Minibinder designs against a ribonuclease P protein

A phenylalanine on one of the target's helices is the most distinctive residue of this site, which also includes nonpolar strand residues and several lysines and arginines. The target is the protein component of ribonuclease P from Gammaproteobacteria, and the binder is a helical protein of 93 residues. All structures are models, and every statement about binding is a prediction from a computed interface, not a measurement.

Target: MPVKQAFSSEVRLLTADDFTQVFQNGCCKAGDNAFLLLARHNQLEQPRLGLVIAKKQLKRAVDRNRVKRIARESFRHQLQALAGVDVVVLCRSGAFGLDKAEIRHHMNRLFDKIVRLNNP

Starting binder: EDLDDLLEEIVEAFSDKAKISKLIKNPEFQKEADKLKKNFMKNVLNFLEDDDDDDDDDEDDEEYIKELRAMLLEFKREFKKLVRKYRRRSNRQ

Each design makes several replacements in the parent, the best binder up to that point, and is compared with it. Replacements are always in the binder, and target residues are labelled as such.

Design 1. E1->D, D55->N and Y64->S are predicted to diminish binding greatly. On helix 3, S64 still touches target K56, but it lacks a ring to lay against the lysine's long side chain. Binder D61 also moves its salt bridge from target K56 to K59. The two loop positions make little contact, so weaker support around target K56 is a plausible cause.

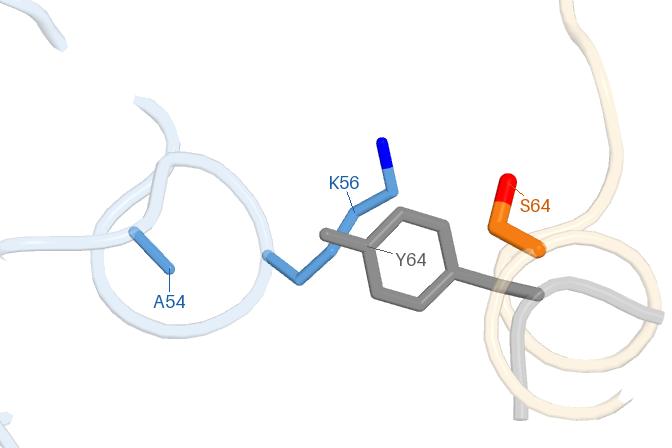
Y64->S beside target A54 and K56, with the old side chain gray, the new one orange and target residues blue. Here and below, any dashes link polar atoms that lie close in one sampled model; the description keeps to bonds found in a majority of the models.

Design 2. With L3->I, L48->Y and D57->P, the binder is far inferior by the score. On helix 2, L48 packs against target A54 and makes a backbone hydrogen bond with target K55. Tyrosine reaches target V52 as well but loses that bond, possibly because its bulk shifts the backbone. I3 keeps the contact with target Q57, and loop position 57 remains peripheral.

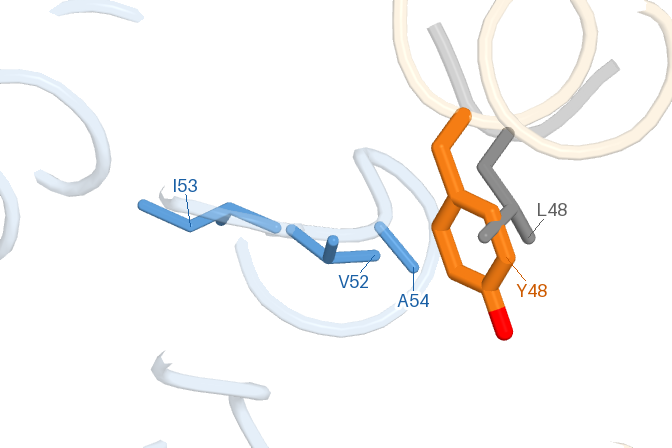
L48->Y with target V52, I53 and A54.

Design 3. A18->G, D55->E and D58->K leave predicted binding about unchanged, and the parent stays. G18 on helix 1 largely withdraws from target Q24, against which binder K37 now packs in place of F14. The charge reversal at loop position 58 removes a salt bridge with target K59, which suggests that this pairing is dispensable.

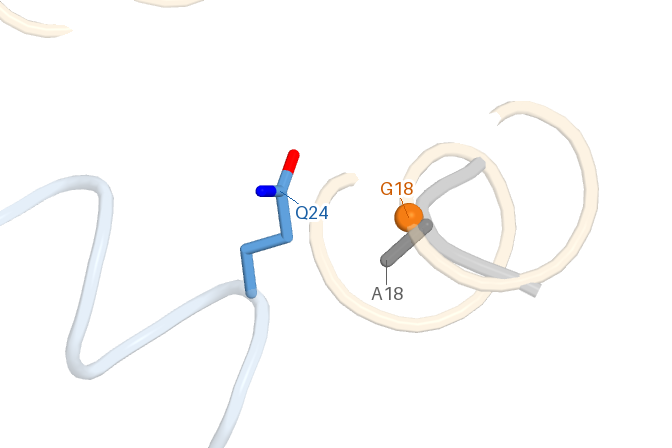
A18->G beside target Q24.

Design 4. Predicted binding falls sharply with F14->I, D58->L and D61->A. The F14 ring on helix 1 spans target T20, F23 and Q24, whereas the smaller isoleucine misses T20. Salt bridges to target K59 and K56 also disappear, although binder D51 gains one with target R64. Since design 3 tolerates losing the D58 bridge, positions 14 and 61 are the likelier causes.

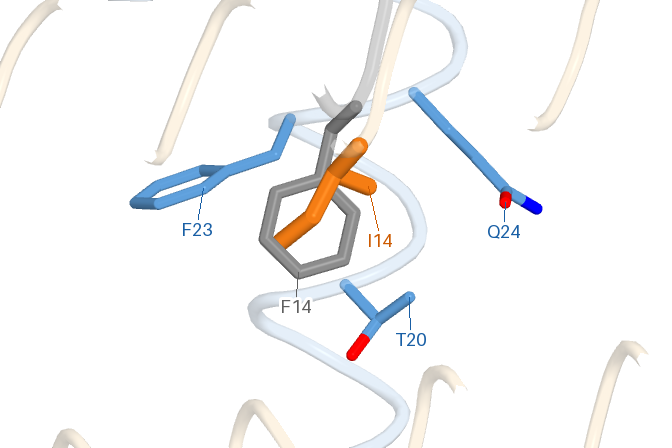
F14->I with target T20, F23 and Q24.

Design 5. The combination of M41->L, E49->V and D55->V is much inferior by the score. From helix 2, M41 lies across target A16, F19 and F23. Leucine keeps both aromatic contacts but trades A16 for T20, so a flexible, unbranched chain may fit this surface better. Both valines only graze the target.

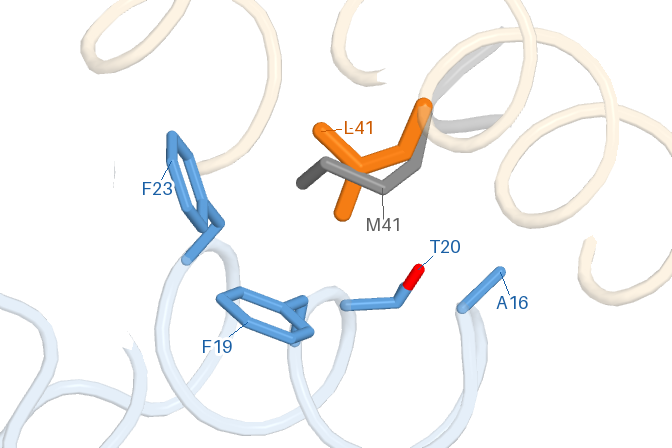
M41->L with target A16, F19, T20 and F23.

Design 6. K42->V, D55->Q and D60->E are predicted to diminish binding. V42 on helix 2 packs against target A16, which the lysine only brushes. Q55 loses a faint contact with target K55, and E60 stays marginal. These small changes do not explain the decline.

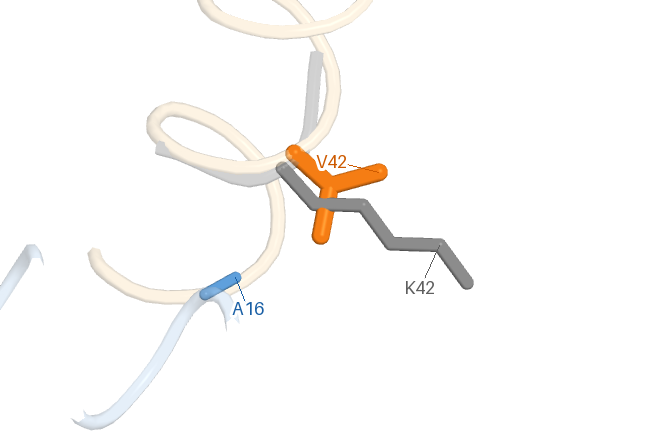
K42->V beside target A16.

Design 7. The binder carrying D4->N, K42->M and D55->W is inferior by the score. On helix 1, N4 preserves the hydrogen bonds to target Q57 and S93, but it packs less against S93 and removes a negative charge beside target R92. Binder E8 switches its salt bridge from target K29 to R92. M42 and W55 add no firm contact, so the lost acidity may matter.

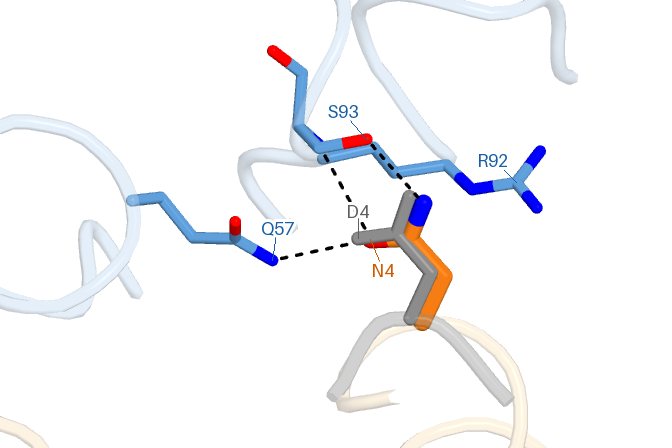
D4->N with target Q57, R92 and S93.

Design 8. A large predicted loss follows V11->Q, L48->F and D51->Q. Q11 on helix 1 forms a hydrogen bond with the backbone of target F23, but places a polar amide against the nonpolar F23 and L38 side chains. Like tyrosine, F48 touches target V52 and loses the backbone bond to K55. Q51 has no lasting contact, and binder E8 loses its bridge to target K29.

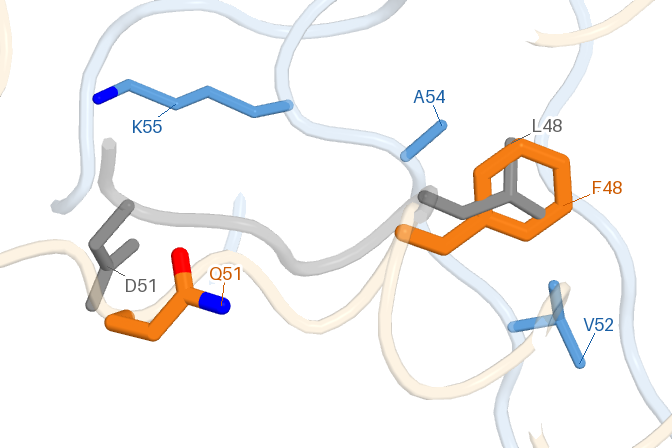
L48->F and D51->Q with target V52, A54 and K55.

Design 9. K38->R, L48->Q and D51->E make the binder far inferior by the score. The complex cannot be modelled with confidence, so the new contacts are unknown. In the parent, K38 rests on target D17 and L48 on target A54. Of the three replacements, putting a polar group at the nonpolar position 48 is chemically the most drastic.

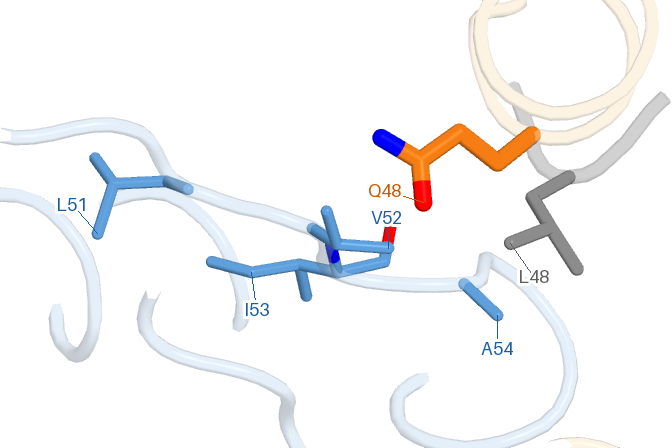
L48->Q with target L51, V52, I53 and A54.

Design 10. Together, V11->I, S15->K and A18->G are predicted to boost binding, and this design becomes the parent. I11 keeps the contacts with target F23 and L38, and its extra carbon may fill that nonpolar patch more fully. K15 only skims target F23 and Q24, and G18 again draws back from Q24. Isoleucine is a plausible source of the gain, but its effect is not isolated.

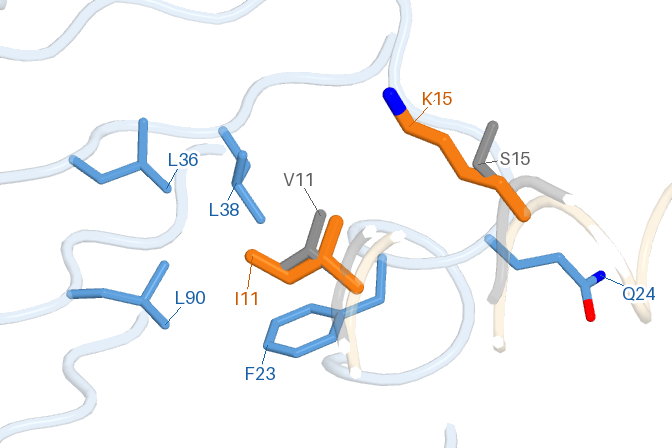
V11->I and S15->K with target F23, Q24, L36, L38 and L90.

Design 11. K15->A, K38->F and E59->D lower predicted binding. F38 on helix 2 adds packing against target A16, but it leaves an uncharged ring beside the acidic target D17, where lysine offers a complementary charge. A15 remains peripheral, and the shorter D59 in the loop loses a light touch on target K56.

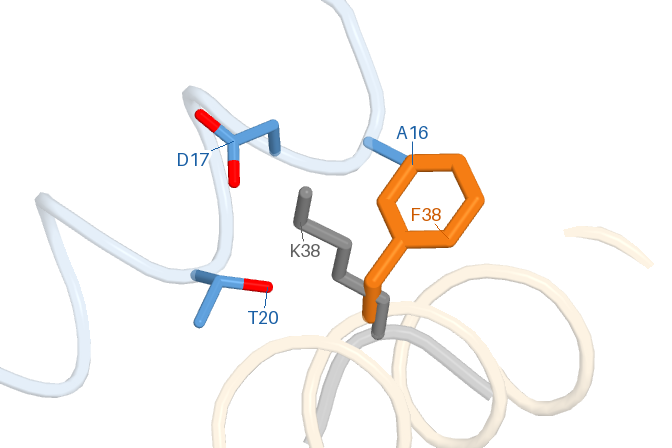
K38->F with target A16, D17 and T20.

Design 12. With G18->L, K38->Y and D60->E, the result is markedly inferior by the score. L18 restores packing on target Q24, and Y38 covers target A16 and D17 as phenylalanine does. Meanwhile, binder L45 loses target V52, and E60 slips away from target K56. The added bulk may disturb how the helices sit, outweighing the new contacts.

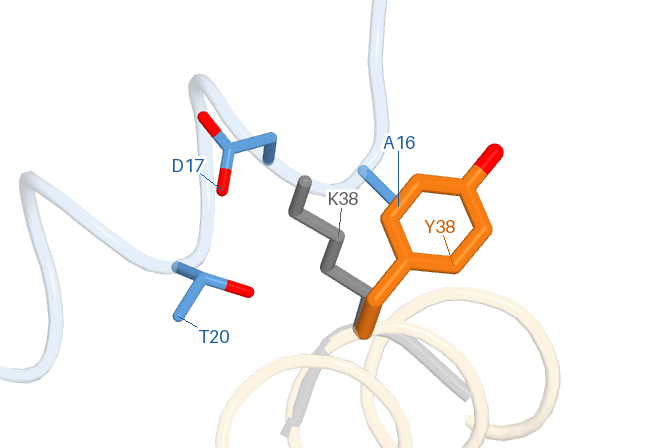
K38->Y with target A16, D17 and T20.

Design 13. K37->A, D56->I and E59->L are neutral by the score and are not carried forward. A37 on helix 2 gives up the hydrogen bond and packing with target Q24, but binder K17 takes over both, which may compensate. I56 makes no stable contact, while L59 gains a hydrogen bond to target K56 through its backbone.

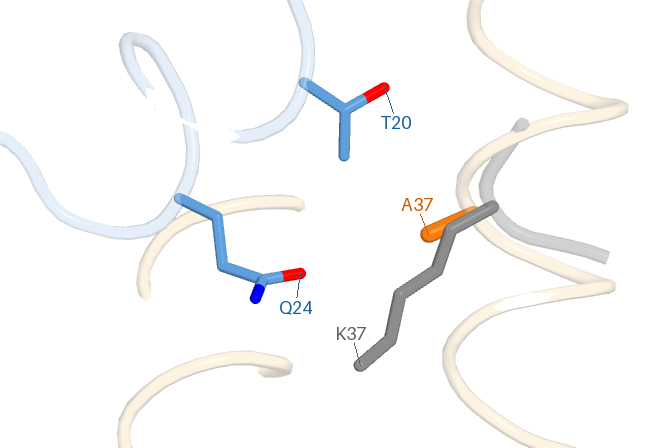
K37->A with target T20 and Q24.

Design 14. L7->Q, L48->V and Y64->L are predicted to diminish binding severely. Q7 on helix 1 gains hydrogen bonds to target Q57 and the C91 backbone. V48 retains both target A54 and the backbone bond to K55, and L64 still packs on target K56. The contacts do not account for the loss, although all three replacements reduce nonpolar surface.

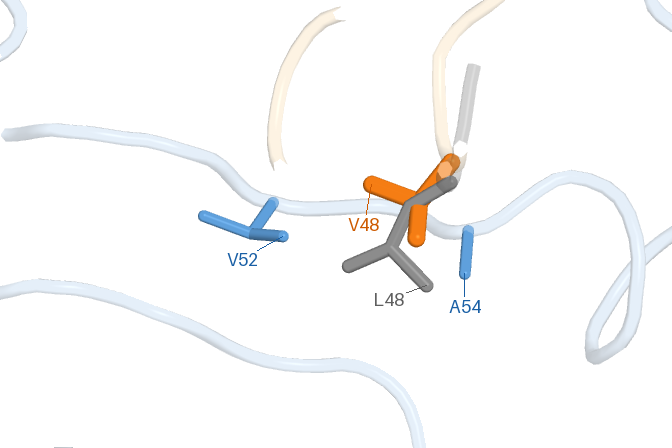
L48->V with target V52 and A54.

Design 15. The set K37->I, K38->R and E59->D is inferior by the score. R38 forms a salt bridge with target D17, and binder K22 gains a hydrogen bond to target N25. However, I37 loses the bond to target Q24, with no substitute of the kind seen in design 13. D59 again loses touch with target K56, and these losses may outweigh the gains.

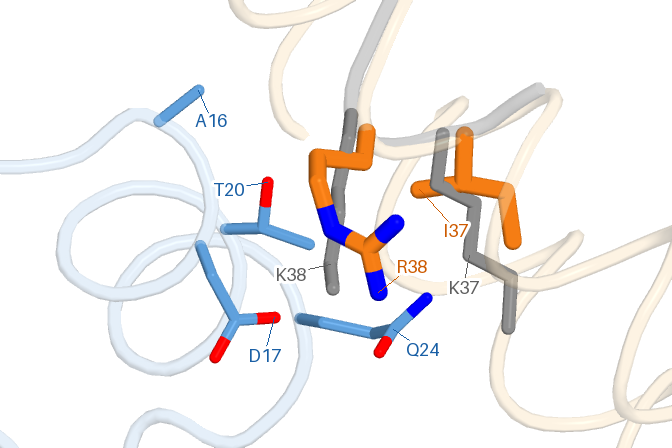
K38->R and K37->I with target A16, D17, T20 and Q24.

Design 16. Predicted binding drops steeply with E8->W, F14->L and E59->K. W8 on helix 1 exchanges the salt bridge with target K29 for packing on K29 and L36. L14 retains only target F23, and binder M41 and L45 shift their contacts. Binder K59 makes no lasting contact. As in design 4, a smaller side chain at position 14 covers less of the target helix.

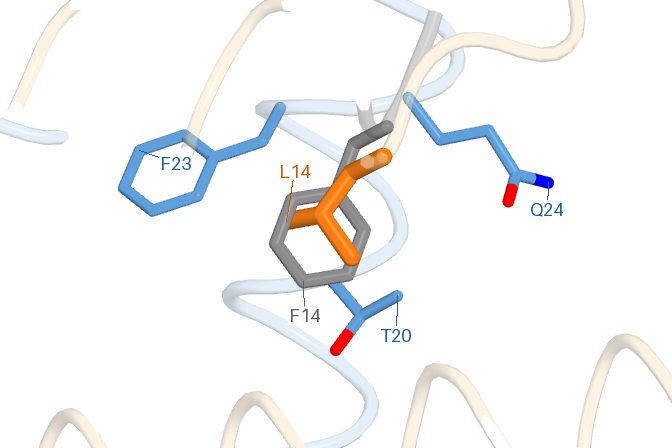
F14->L with target T20, F23 and Q24.

Design 17. D4->S, K42->F and L45->A give a binder that is greatly inferior by the score, and no reliable model of the complex emerges. In the parent, D4 forms hydrogen bonds with target Q57 and S93, while L45 on helix 2 packs against target F19 and V52. Shortening both side chains may remove two anchors at once.

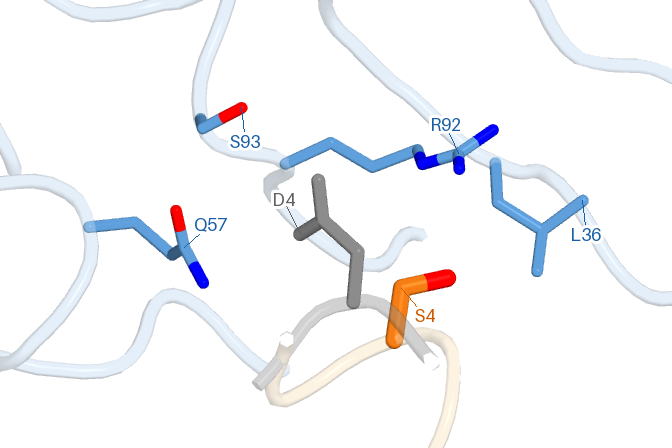
D4->S with target L36, Q57, R92 and S93.

Design 18. N46->K, D50->G and E59->M are superior by the score, and this design becomes the parent. M59, like L59 earlier, forms a hydrogen bond to target K56 through its backbone. K46 has no stable target contact, and G50 only brushes target K55. Glycine may help the acidic loop settle against the target, but the gain cannot be assigned to one replacement.

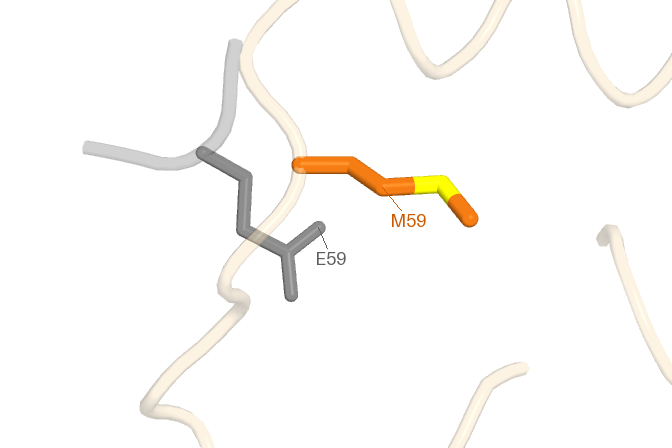
E59->M, with the old binder overlaid on the new pose and no target residue near enough to draw.

Design 19. K38->R, D54->E and Y64->F have little net effect on predicted binding, so the parent is kept. R38 and F64 preserve packing on target D17 and K56, respectively, and E54 gains a backbone hydrogen bond to target R64. Binder D61 adds a salt bridge with target K59. Possibly offsetting these gains, binder E8 loses its bridge to target K29, and binder K15 approaches that like charge.

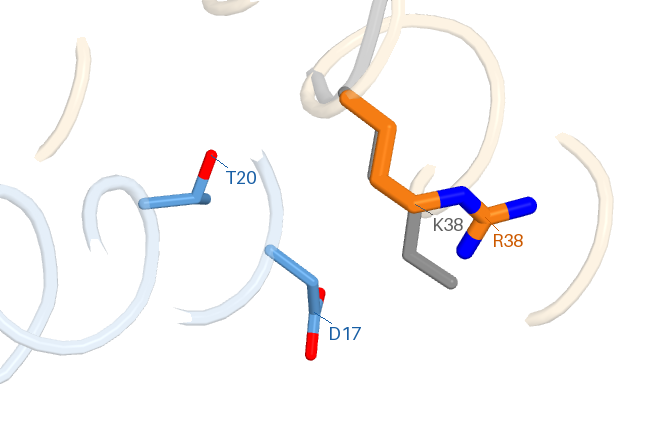
K38->R with target D17 and T20.

Design 18 is the best overall and is predicted to bind better than the starting binder, with a confidently modelled interface. It carries V11->I, S15->K, A18->G, N46->K, D50->G and E59->M.

Final binder: EDLDDLLEEIIEAFKDKGKISKLIKNPEFQKEADKLKKNFMKNVLKFLEGDDDDDDDDMDDEEYIKELRAMLLEFKREFKKLVRKYRRRSNRQ

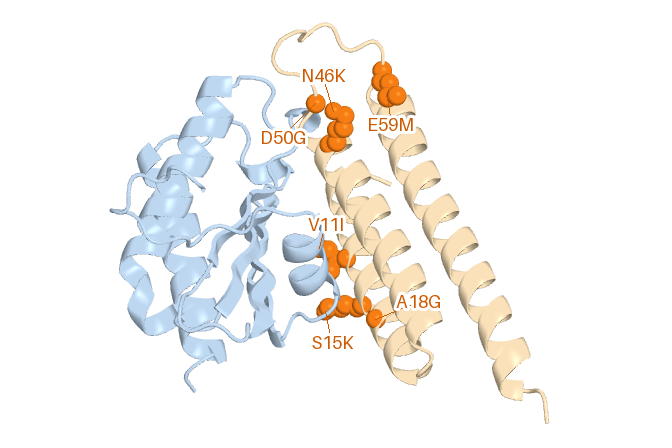
The final complex, with the target pale blue, the binder pale orange and side chains that differ from the start as orange spheres.

The predictions favor a close-fitting nonpolar core around target F19 and F23, though every preference is inferred from combined replacements. Binder I11 covers target F23 and L38, the F14 ring spans target T20, F23 and Q24, and M41 and L45 share target F19. Leucine is favored at position 48, against target A54, since aromatic, polar and smaller substitutes all accompany large predicted losses.

Around this core, the models favor binder D4 by target Q57, R92 and S93, and E8 by target K29. They also favor a hydrogen-bond partner for target Q24 and a basic residue at position 38 beside target D17. Target K56 appears best served by binder D61 and an aromatic ring at position 64, while the loop adds backbone hydrogen bonds and a salt bridge from D52 to target R64. The changes to avoid, by these predictions, are shrinking the core side chains, making them polar, and placing rings at positions 38 or 48.